# Reading a minibinder's interface with an MIT domain-containing protein

The binder covers a largely helical surface of an MIT domain-containing protein from Lecanorineae, where nonpolar side chains lie among charged ones. All structures and binding outcomes here are computed, not measured.

Target sequence: MASLIYDSRKEILSEALHKAENAVFFDDRGNYADAIRAYGSSCALLGQVMRTTLKSVDRATVETIRTSYIKRIYELQGSLGPMSPRF

Starting design, a 91-residue minibinder: SSSLEDLLEEVLEDDDDDPDSIRRKARAIFFVVLERLRRIGSRVERYEAMARIAEPFLARFKNPDMAERVYRRFHMKLINYLAKELFDESD

Computed backbone of the complex, before any changes:
Amino acid sequence: MASLIYDSRKEILSEALHKAENAVFFDDRGNYADAIRAYGSSCALLGQVMRTTLKSVDRATVETIRTSYIKRIYELQGSLGPMSPRF
Amino acid sequence: SSSLEDLLEEVLEDDDDDPDSIRRKARAIFFVVLERLRRIGSRVERYEAMARIAEPFLARFKNPDMAERVYRRFHMKLINYLAKELFDESD
Repeated sequence: MASLIYDSRKEILSEALHKAENAVFFDDRGNYADAIRAYGSSCALLGQVMRTTLKSVDRATVETIRTSYIKRIYELQGSLGPMSPRF
Repeated sequence: SSSLEDLLEEVLEDDDDDPDSIRRKARAIFFVVLERLRRIGSRVERYEAMARIAEPFLARFKNPDMAERVYRRFHMKLINYLAKELFDESD
């Protein structure tokens, strides 16, 4: 019998952090296109978490993490520029 | 001061900037920072303090690009540490 209800906040957070780990891996190796994609995926998942009912300290923590990844995305997009190679 | 701080000094003086070296630097800073945070009871205060406590160690790198790379890895370790406490009883 399948589970009726899941508290998925921890699972979504875990996936968001896995995406962020991949993003940092790509970022550190100069693969900015894949880094941006992975940071963006993490931010989307963190946004899902932020739309749930959270204690204020948990919401503030998730928001701070998400904001740091958004800031990195903007920095990396500036690095790519219109003339940057996509490989 | 501790053996963790001695290890940190050794790692900080290493000029290697390959990804594994960056990871080792970030890990060393994280463990020293974590040891200093044991005495703070509040999760929010620990999170806010971690970055502040790490700042002098990151400033020791002459290369700002290396400092940023080390910080990103350190921040990931900080986030993973905090994730264990998210949605738990912080009351």

Each mutant edits the running best, initially the starting design. Target residues are marked as such; all others are the binder's.

## Arginine 73 to leucine, isoleucine 79 to valine, leucine 82 to phenylalanine

Q: Where does this mutant stand against the running best?

A: Level in predicted binding, so it is set aside. In helix 4, Leu73 keeps target Val24 but gives up the salt bridge to target Asp28. The shorter Val79 retains only target Ile65, and Phe82 leaves target Thr61.

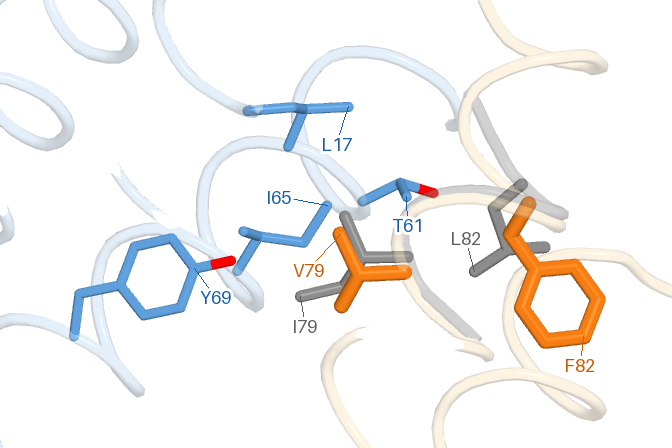
Isoleucine 79 to valine and leucine 82 to phenylalanine near target Leu17, Thr61, Ile65 and Tyr69, with old side chains gray, new ones orange and target residues blue. Only one of the repeated predictions is pictured each time, with dashes for its possible hydrogen bonds; the discussion ignores those that don't recur across predictions.

## Serine 42 to aspartate, arginine 43 to proline, phenylalanine 87 to leucine

Q: Would these edits strengthen or weaken the binder's predicted hold on the target?

A: They are predicted to weaken it, leaving no reliable placement, so they are dropped. Loop residue Ser42 has no lasting contact, but Arg43 pairs with target Asp58 and Phe87 nestles against target Leu13, Val49 and Leu54. Losing either anchor could matter.

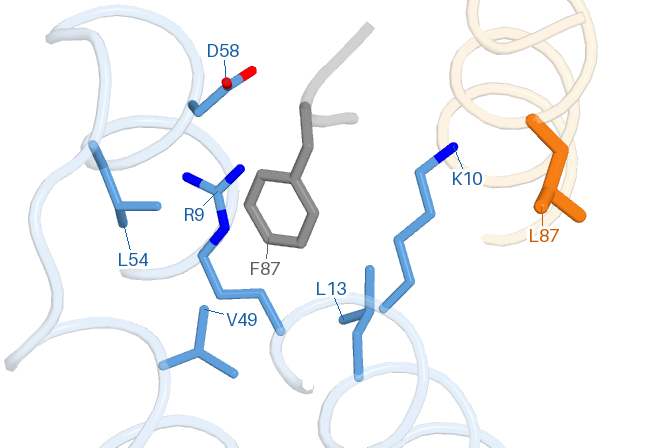
Phenylalanine 87 to leucine, laid onto the earlier pose near target Leu13, Val49 and Leu54.

## Arginine 43 to isoleucine, tyrosine 47 to histidine, arginine 72 to histidine, isoleucine 79 to valine

Q: Does this mutant bind more tightly?

A: No; predicted binding is far weaker and the pose uncertain, so it is discarded. The edits remove the arginines that pair with target Asp58 and Asp27, and shrink side chains resting on target Thr64 and Ile65.

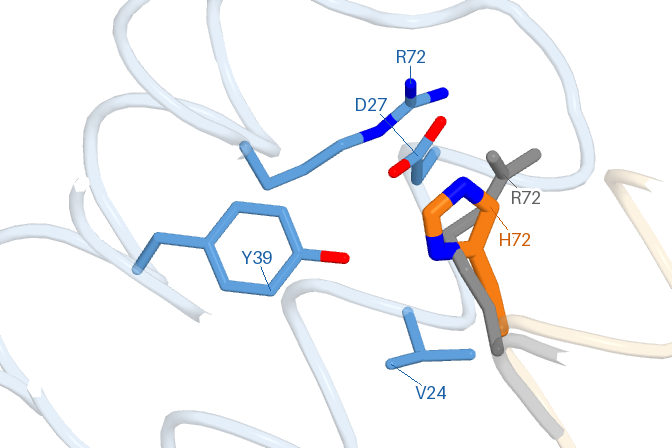
Arginine 72 to histidine near target Val24, Asp27, Tyr39 and Arg72.

## Aspartate 91 to glutamine

Q: How does this mutant compare with the running best?

A: Level in predicted binding, and it is not kept. The binder's last residue loses its charge and its salt bridge to target Lys55, which therefore seems dispensable.

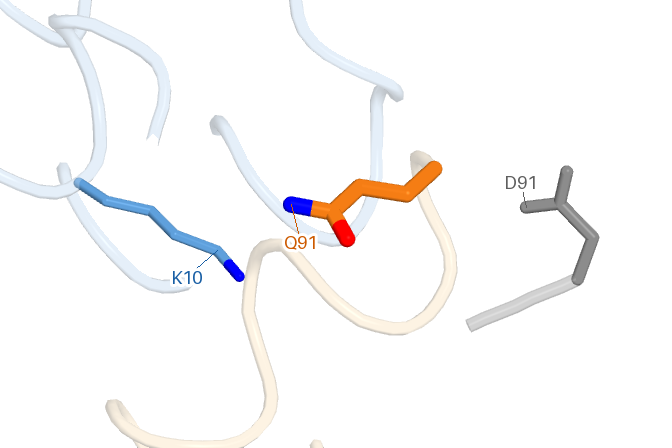
Aspartate 91 to glutamine near target Lys10, with the old binder laid onto the new pose.

## Phenylalanine 74 to methionine, lysine 77 to arginine

Q: Would these edits help or hurt binding?

A: They are predicted to help, and both carry forward. Neither helix 4 position steadily touches the target, before or after. Tyr47 gains target Thr61 while Ile79 loses target Tyr69, leaving the gain unexplained.

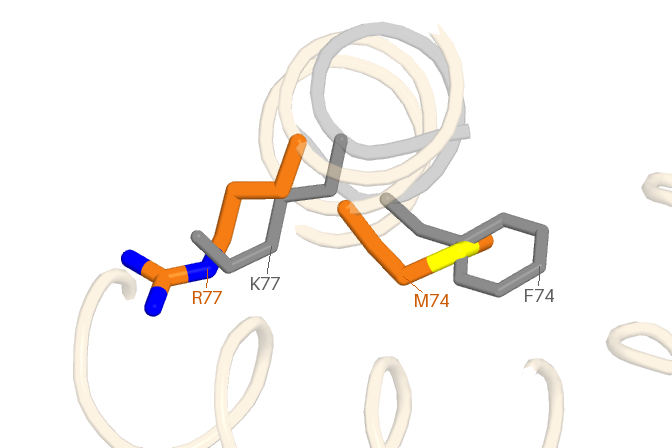
Phenylalanine 74 to methionine and lysine 77 to arginine, with no target residue close enough to draw.

## Histidine 75 to lysine

Q: Is binding tighter than in the running best?

A: Yes, as modelled, and Lys75 stays. Both side chains only graze target Ser68, so any benefit may be indirect: Ile79 regains target Tyr69, and Arg43 no longer sits near the like-charged target Lys55, though other packing is lost.

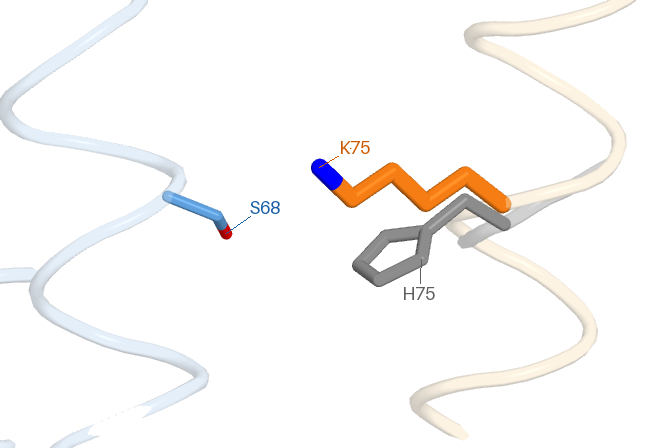
Histidine 75 to lysine beside target Ser68.

## Arginine 73 to leucine, phenylalanine 87 to histidine, serine 90 to leucine

Q: Where does this mutant stand?

A: Ahead in predicted binding, becoming the running best. The pose shifts, and Leu73 trades a salt bridge for packing against target Asp27 and Asp28. His87 hydrogen-bonds to target Lys10 and lies along target Leu13, Ser14 and Leu17. Loop residue Leu90 now reaches target Arg9 and Asp58, which phenylalanine previously covered, so these two edits may cooperate.

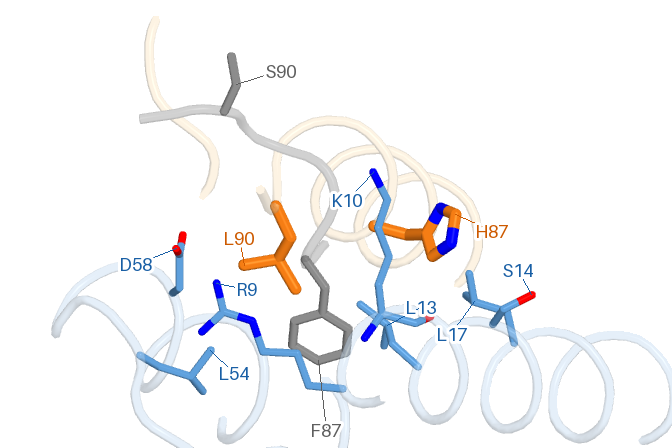
Phenylalanine 87 to histidine and serine 90 to leucine near target Arg9, Lys10, Leu13 and Asp58, with the old binder laid onto the new pose.

## Tyrosine 81 to alanine, aspartate 91 to glutamine

Q: Would this mutant be a better or a worse binder?

A: Better, by prediction, and both edits are kept. Position 81 makes no lasting contact, and position 91 only brushes target Arg9 and Lys10 either way. Lys84 newly meets target Leu17, but the cause of the gain is unclear.

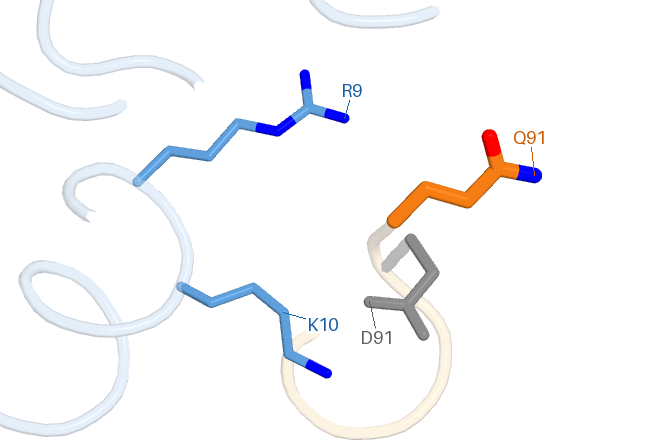
Aspartate 91 to glutamine near target Arg9 and Lys10.

## Arginine 23 to alanine, valine 44 to methionine, methionine 76 to valine, lysine 84 to arginine

Q: Does this mutant bind more tightly?

A: Yes, in the model, and it becomes the running best. In helix 2, Ala23 sheds a likely repulsion with target Arg29, while Arg27 takes over the salt bridge to target Asp28. Met44 reaches target Thr64, Val76 exchanges target Tyr69 for Val24, and Arg84 adds a salt bridge to target Glu21. Better charge matching may contribute, but no edit is isolated.

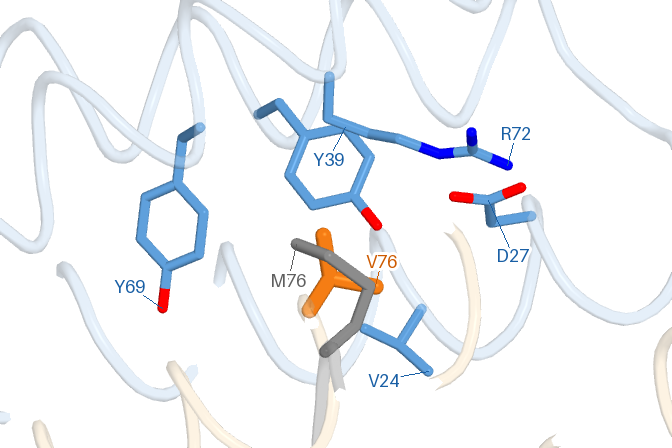
Methionine 76 to valine near target Val24, Tyr39, Tyr69 and Arg72.

## Arginine 43 to alanine, arginine 77 to glutamate, arginine 84 to phenylalanine

Q: How does this mutant compare?

A: Far behind in predicted binding, with no dependable pose; it is dropped. The replaced arginines pair with target Asp58, Asp28 and Glu21, respectively. Losing them while bringing a negative charge toward target Asp28 plausibly undoes the interface.

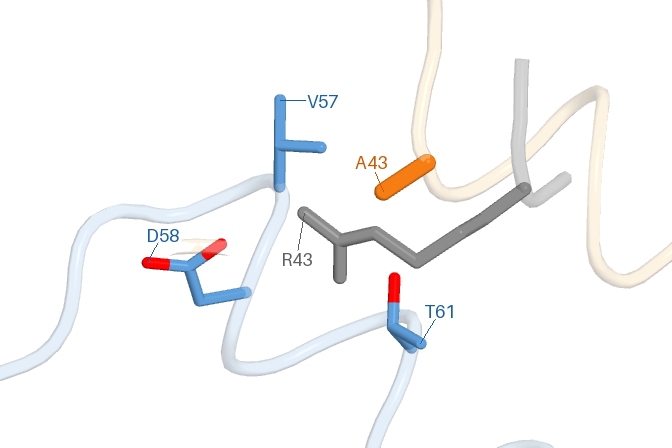
Arginine 43 to alanine near target Val57, Asp58 and Thr61.

## Arginine 72 to aspartate, histidine 87 to tyrosine

Q: Would these edits help or hurt?

A: Neither, by prediction, so the running best stands. Asp72 turns a salt bridge with target Glu75 into a meeting of like charges. Tyr87 preserves the backbone hydrogen bond to target Lys10 and adds target Leu17, suggesting either ring fits.

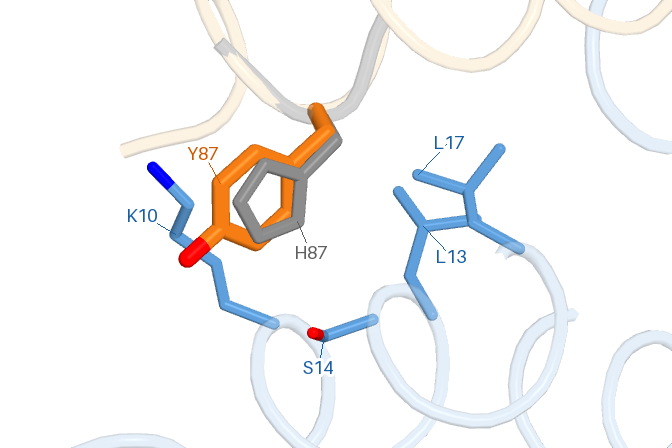
Histidine 87 to tyrosine near target Lys10, Leu13, Ser14 and Leu17.

## Alanine 23 to serine, methionine 44 to isoleucine, arginine 72 to methionine, asparagine 80 to threonine

Q: Is binding tighter with these edits?

A: No; it is predicted to weaken, and they are dropped. Ser23 hydrogen-bonds to target Asp28's backbone, Ile44 moves to target Val57 and Thr61, and Met72 cannot pair with target Glu75. Thr80 keeps a hydrogen bond to target Tyr69 but loses the one to target Ala20's backbone, a possible cost.

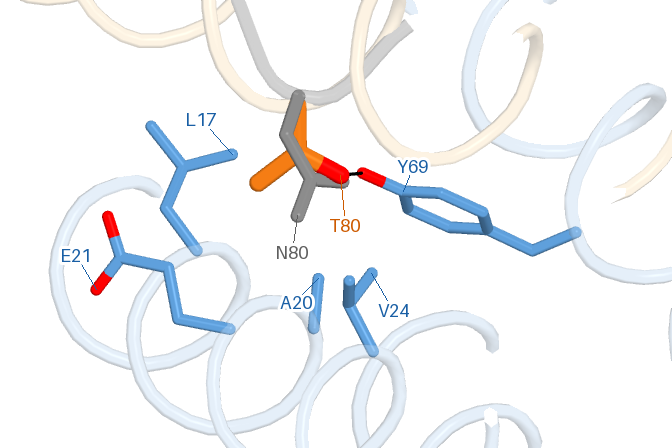
Asparagine 80 to threonine near target Ala20, Glu21 and Tyr69.

## Arginine 72 to leucine

Q: Where does this mutant stand?

A: Level in predicted binding, so Arg72 remains. Leucine still rests against target Glu75 without the salt bridge, suggesting that this charge pair adds little.

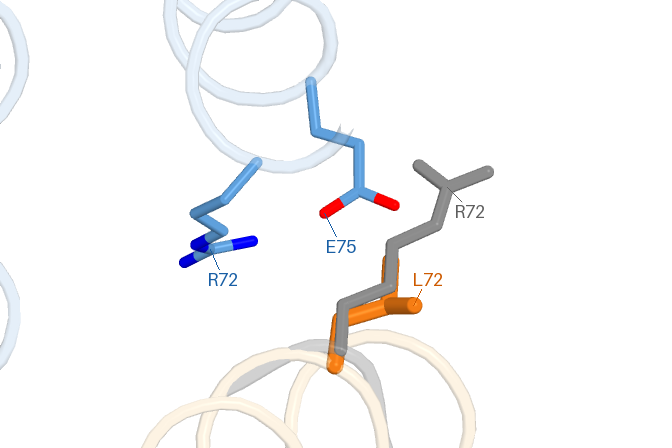
Arginine 72 to leucine beside target Arg72 and Glu75.

## Arginine 72 to proline, arginine 77 to lysine

Q: Would binding improve or suffer?

A: Neither, as computed, and the edits are not kept. Pro72 touches target Arg72 and Glu75, apparently tolerated despite proline's tendency to disrupt helices. Lys77 loses target Val24 but still pairs with target Asp28, so positive charge may suffice.

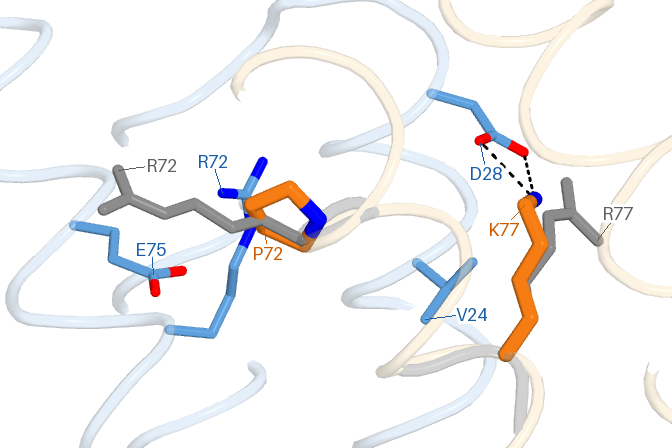
Arginine 72 to proline and arginine 77 to lysine near target Val24, Asp28, Arg72 and Glu75.

## Tyrosine 47 to histidine, leucine 82 to methionine, alanine 83 to asparagine

Q: Does this mutant bind more tightly?

A: No; predicted binding is far weaker, and it is discarded. His47 keeps target Thr64, Met82 adds target Ile65, and Asn83 hydrogen-bonds to target Tyr69. Despite the added contacts, wedging a polar amide between target Leu17 and Ile65 may be costly.

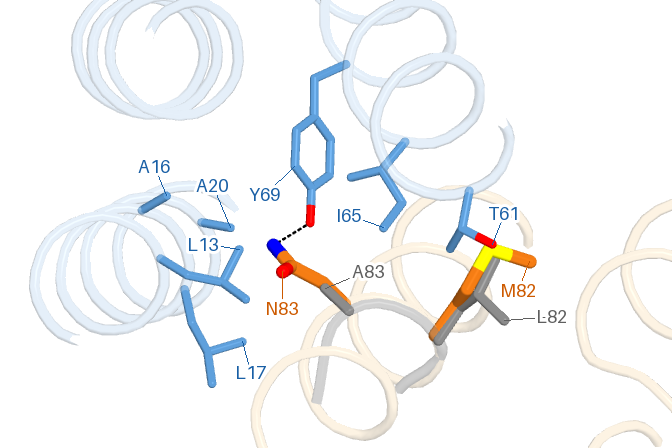
Alanine 83 to asparagine and leucine 82 to methionine near target Leu17, Thr61, Ile65 and Tyr69.

## Tyrosine 47 to serine, isoleucine 79 to tyrosine

Q: How does this mutant compare?

A: Behind in predicted binding, so it is dropped. Ser47, in helix 3, hardly reaches target Thr64. The bulkier Tyr79 picks up that residue but leaves target Tyr69, and Arg43 and Leu82 lose contacts with target Thr61, suggesting a poorer fit.

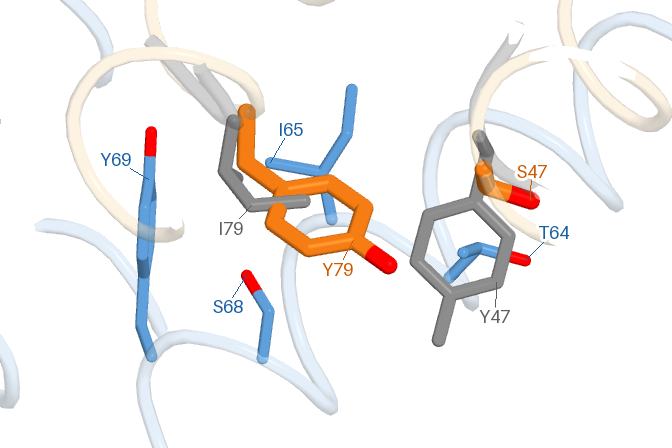
Isoleucine 79 to tyrosine and tyrosine 47 to serine near target Thr64, Ile65, Ser68 and Tyr69.

## Leucine 73 to tyrosine

Q: Would this edit help or hurt?

A: It is predicted to hurt badly, so Leu73 stays. Tyrosine leaves target Asp27 and hydrogen-bonds to target Asp28, while Ala23 loses target Asp28 and Val76 loses target Tyr39. The rigid ring may displace its neighbors.

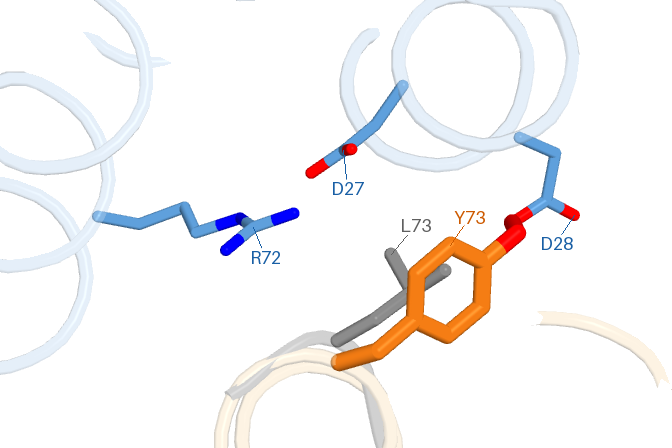
Leucine 73 to tyrosine near target Asp27, Asp28 and Arg72.

## Arginine 72 to tyrosine, leucine 86 to glutamate

Q: Is binding tighter than in the running best?

A: No; it is predicted to be far weaker, with no trustworthy pose, and the mutant is dropped. Position 72 tolerates several other replacements, so suspicion falls on Glu86, which puts a negative charge where leucine meets target Leu13, Asp58 and Thr61.

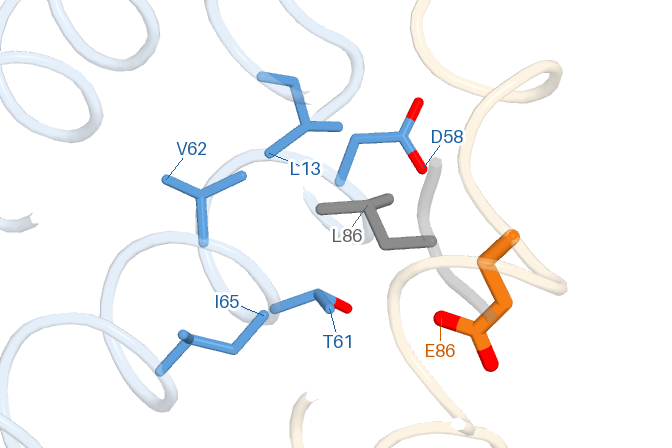
Leucine 86 to glutamate near target Leu13, Asp58 and Thr61.

## The overall best design

The best is the mutant that introduces Ala23, Met44, Val76 and Arg84, retaining all earlier accepted edits. Its modelled interface is confident, and its predicted binding is far better than the starting design's.

Final sequence: SSSLEDLLEEVLEDDDDDPDSIARKARAIFFVVLERLRRIGSRMERYEAMARIAEPFLARFKNPDMAERVYRLMKVRLINALARELHDELQ

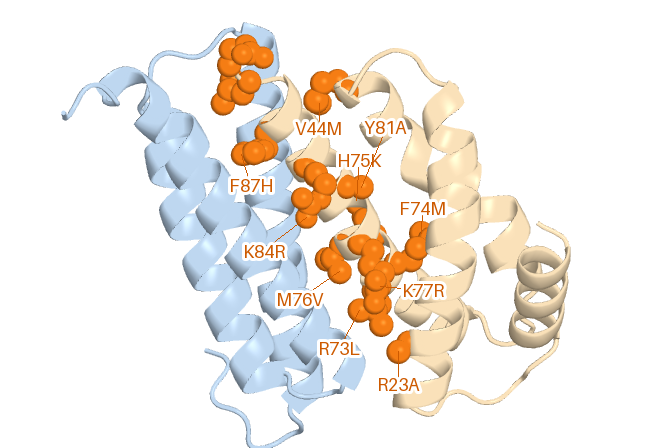
The final complex, with target pale blue, binder pale orange and side chains that differ from the start as orange spheres.

## What this target wants

The predictions favor a mostly nonpolar face on helix 4: Val76 against target Val24 and Tyr39, Ile79 and a small Ala83 against target Ile65, and Leu82 and Leu86 against target Thr61. Asn80 supplies hydrogen bonds, a histidine or tyrosine at 87 covers target Lys10 and Leu13, and Leu90 reaches target Arg9. From helix 3, Met44 and Tyr47 cover target Thr64.

They also favor positive side chains at 43, 77 and 84, facing target Asp58, Asp28 and Glu21, while position 72 is permissive. They disfavor tyrosine at 73, the only loss traced to a single edit. Grouped edits also argue, less certainly, against replacing Arg43 or Tyr47, enlarging Ile79, or putting polar side chains at 83 and 86.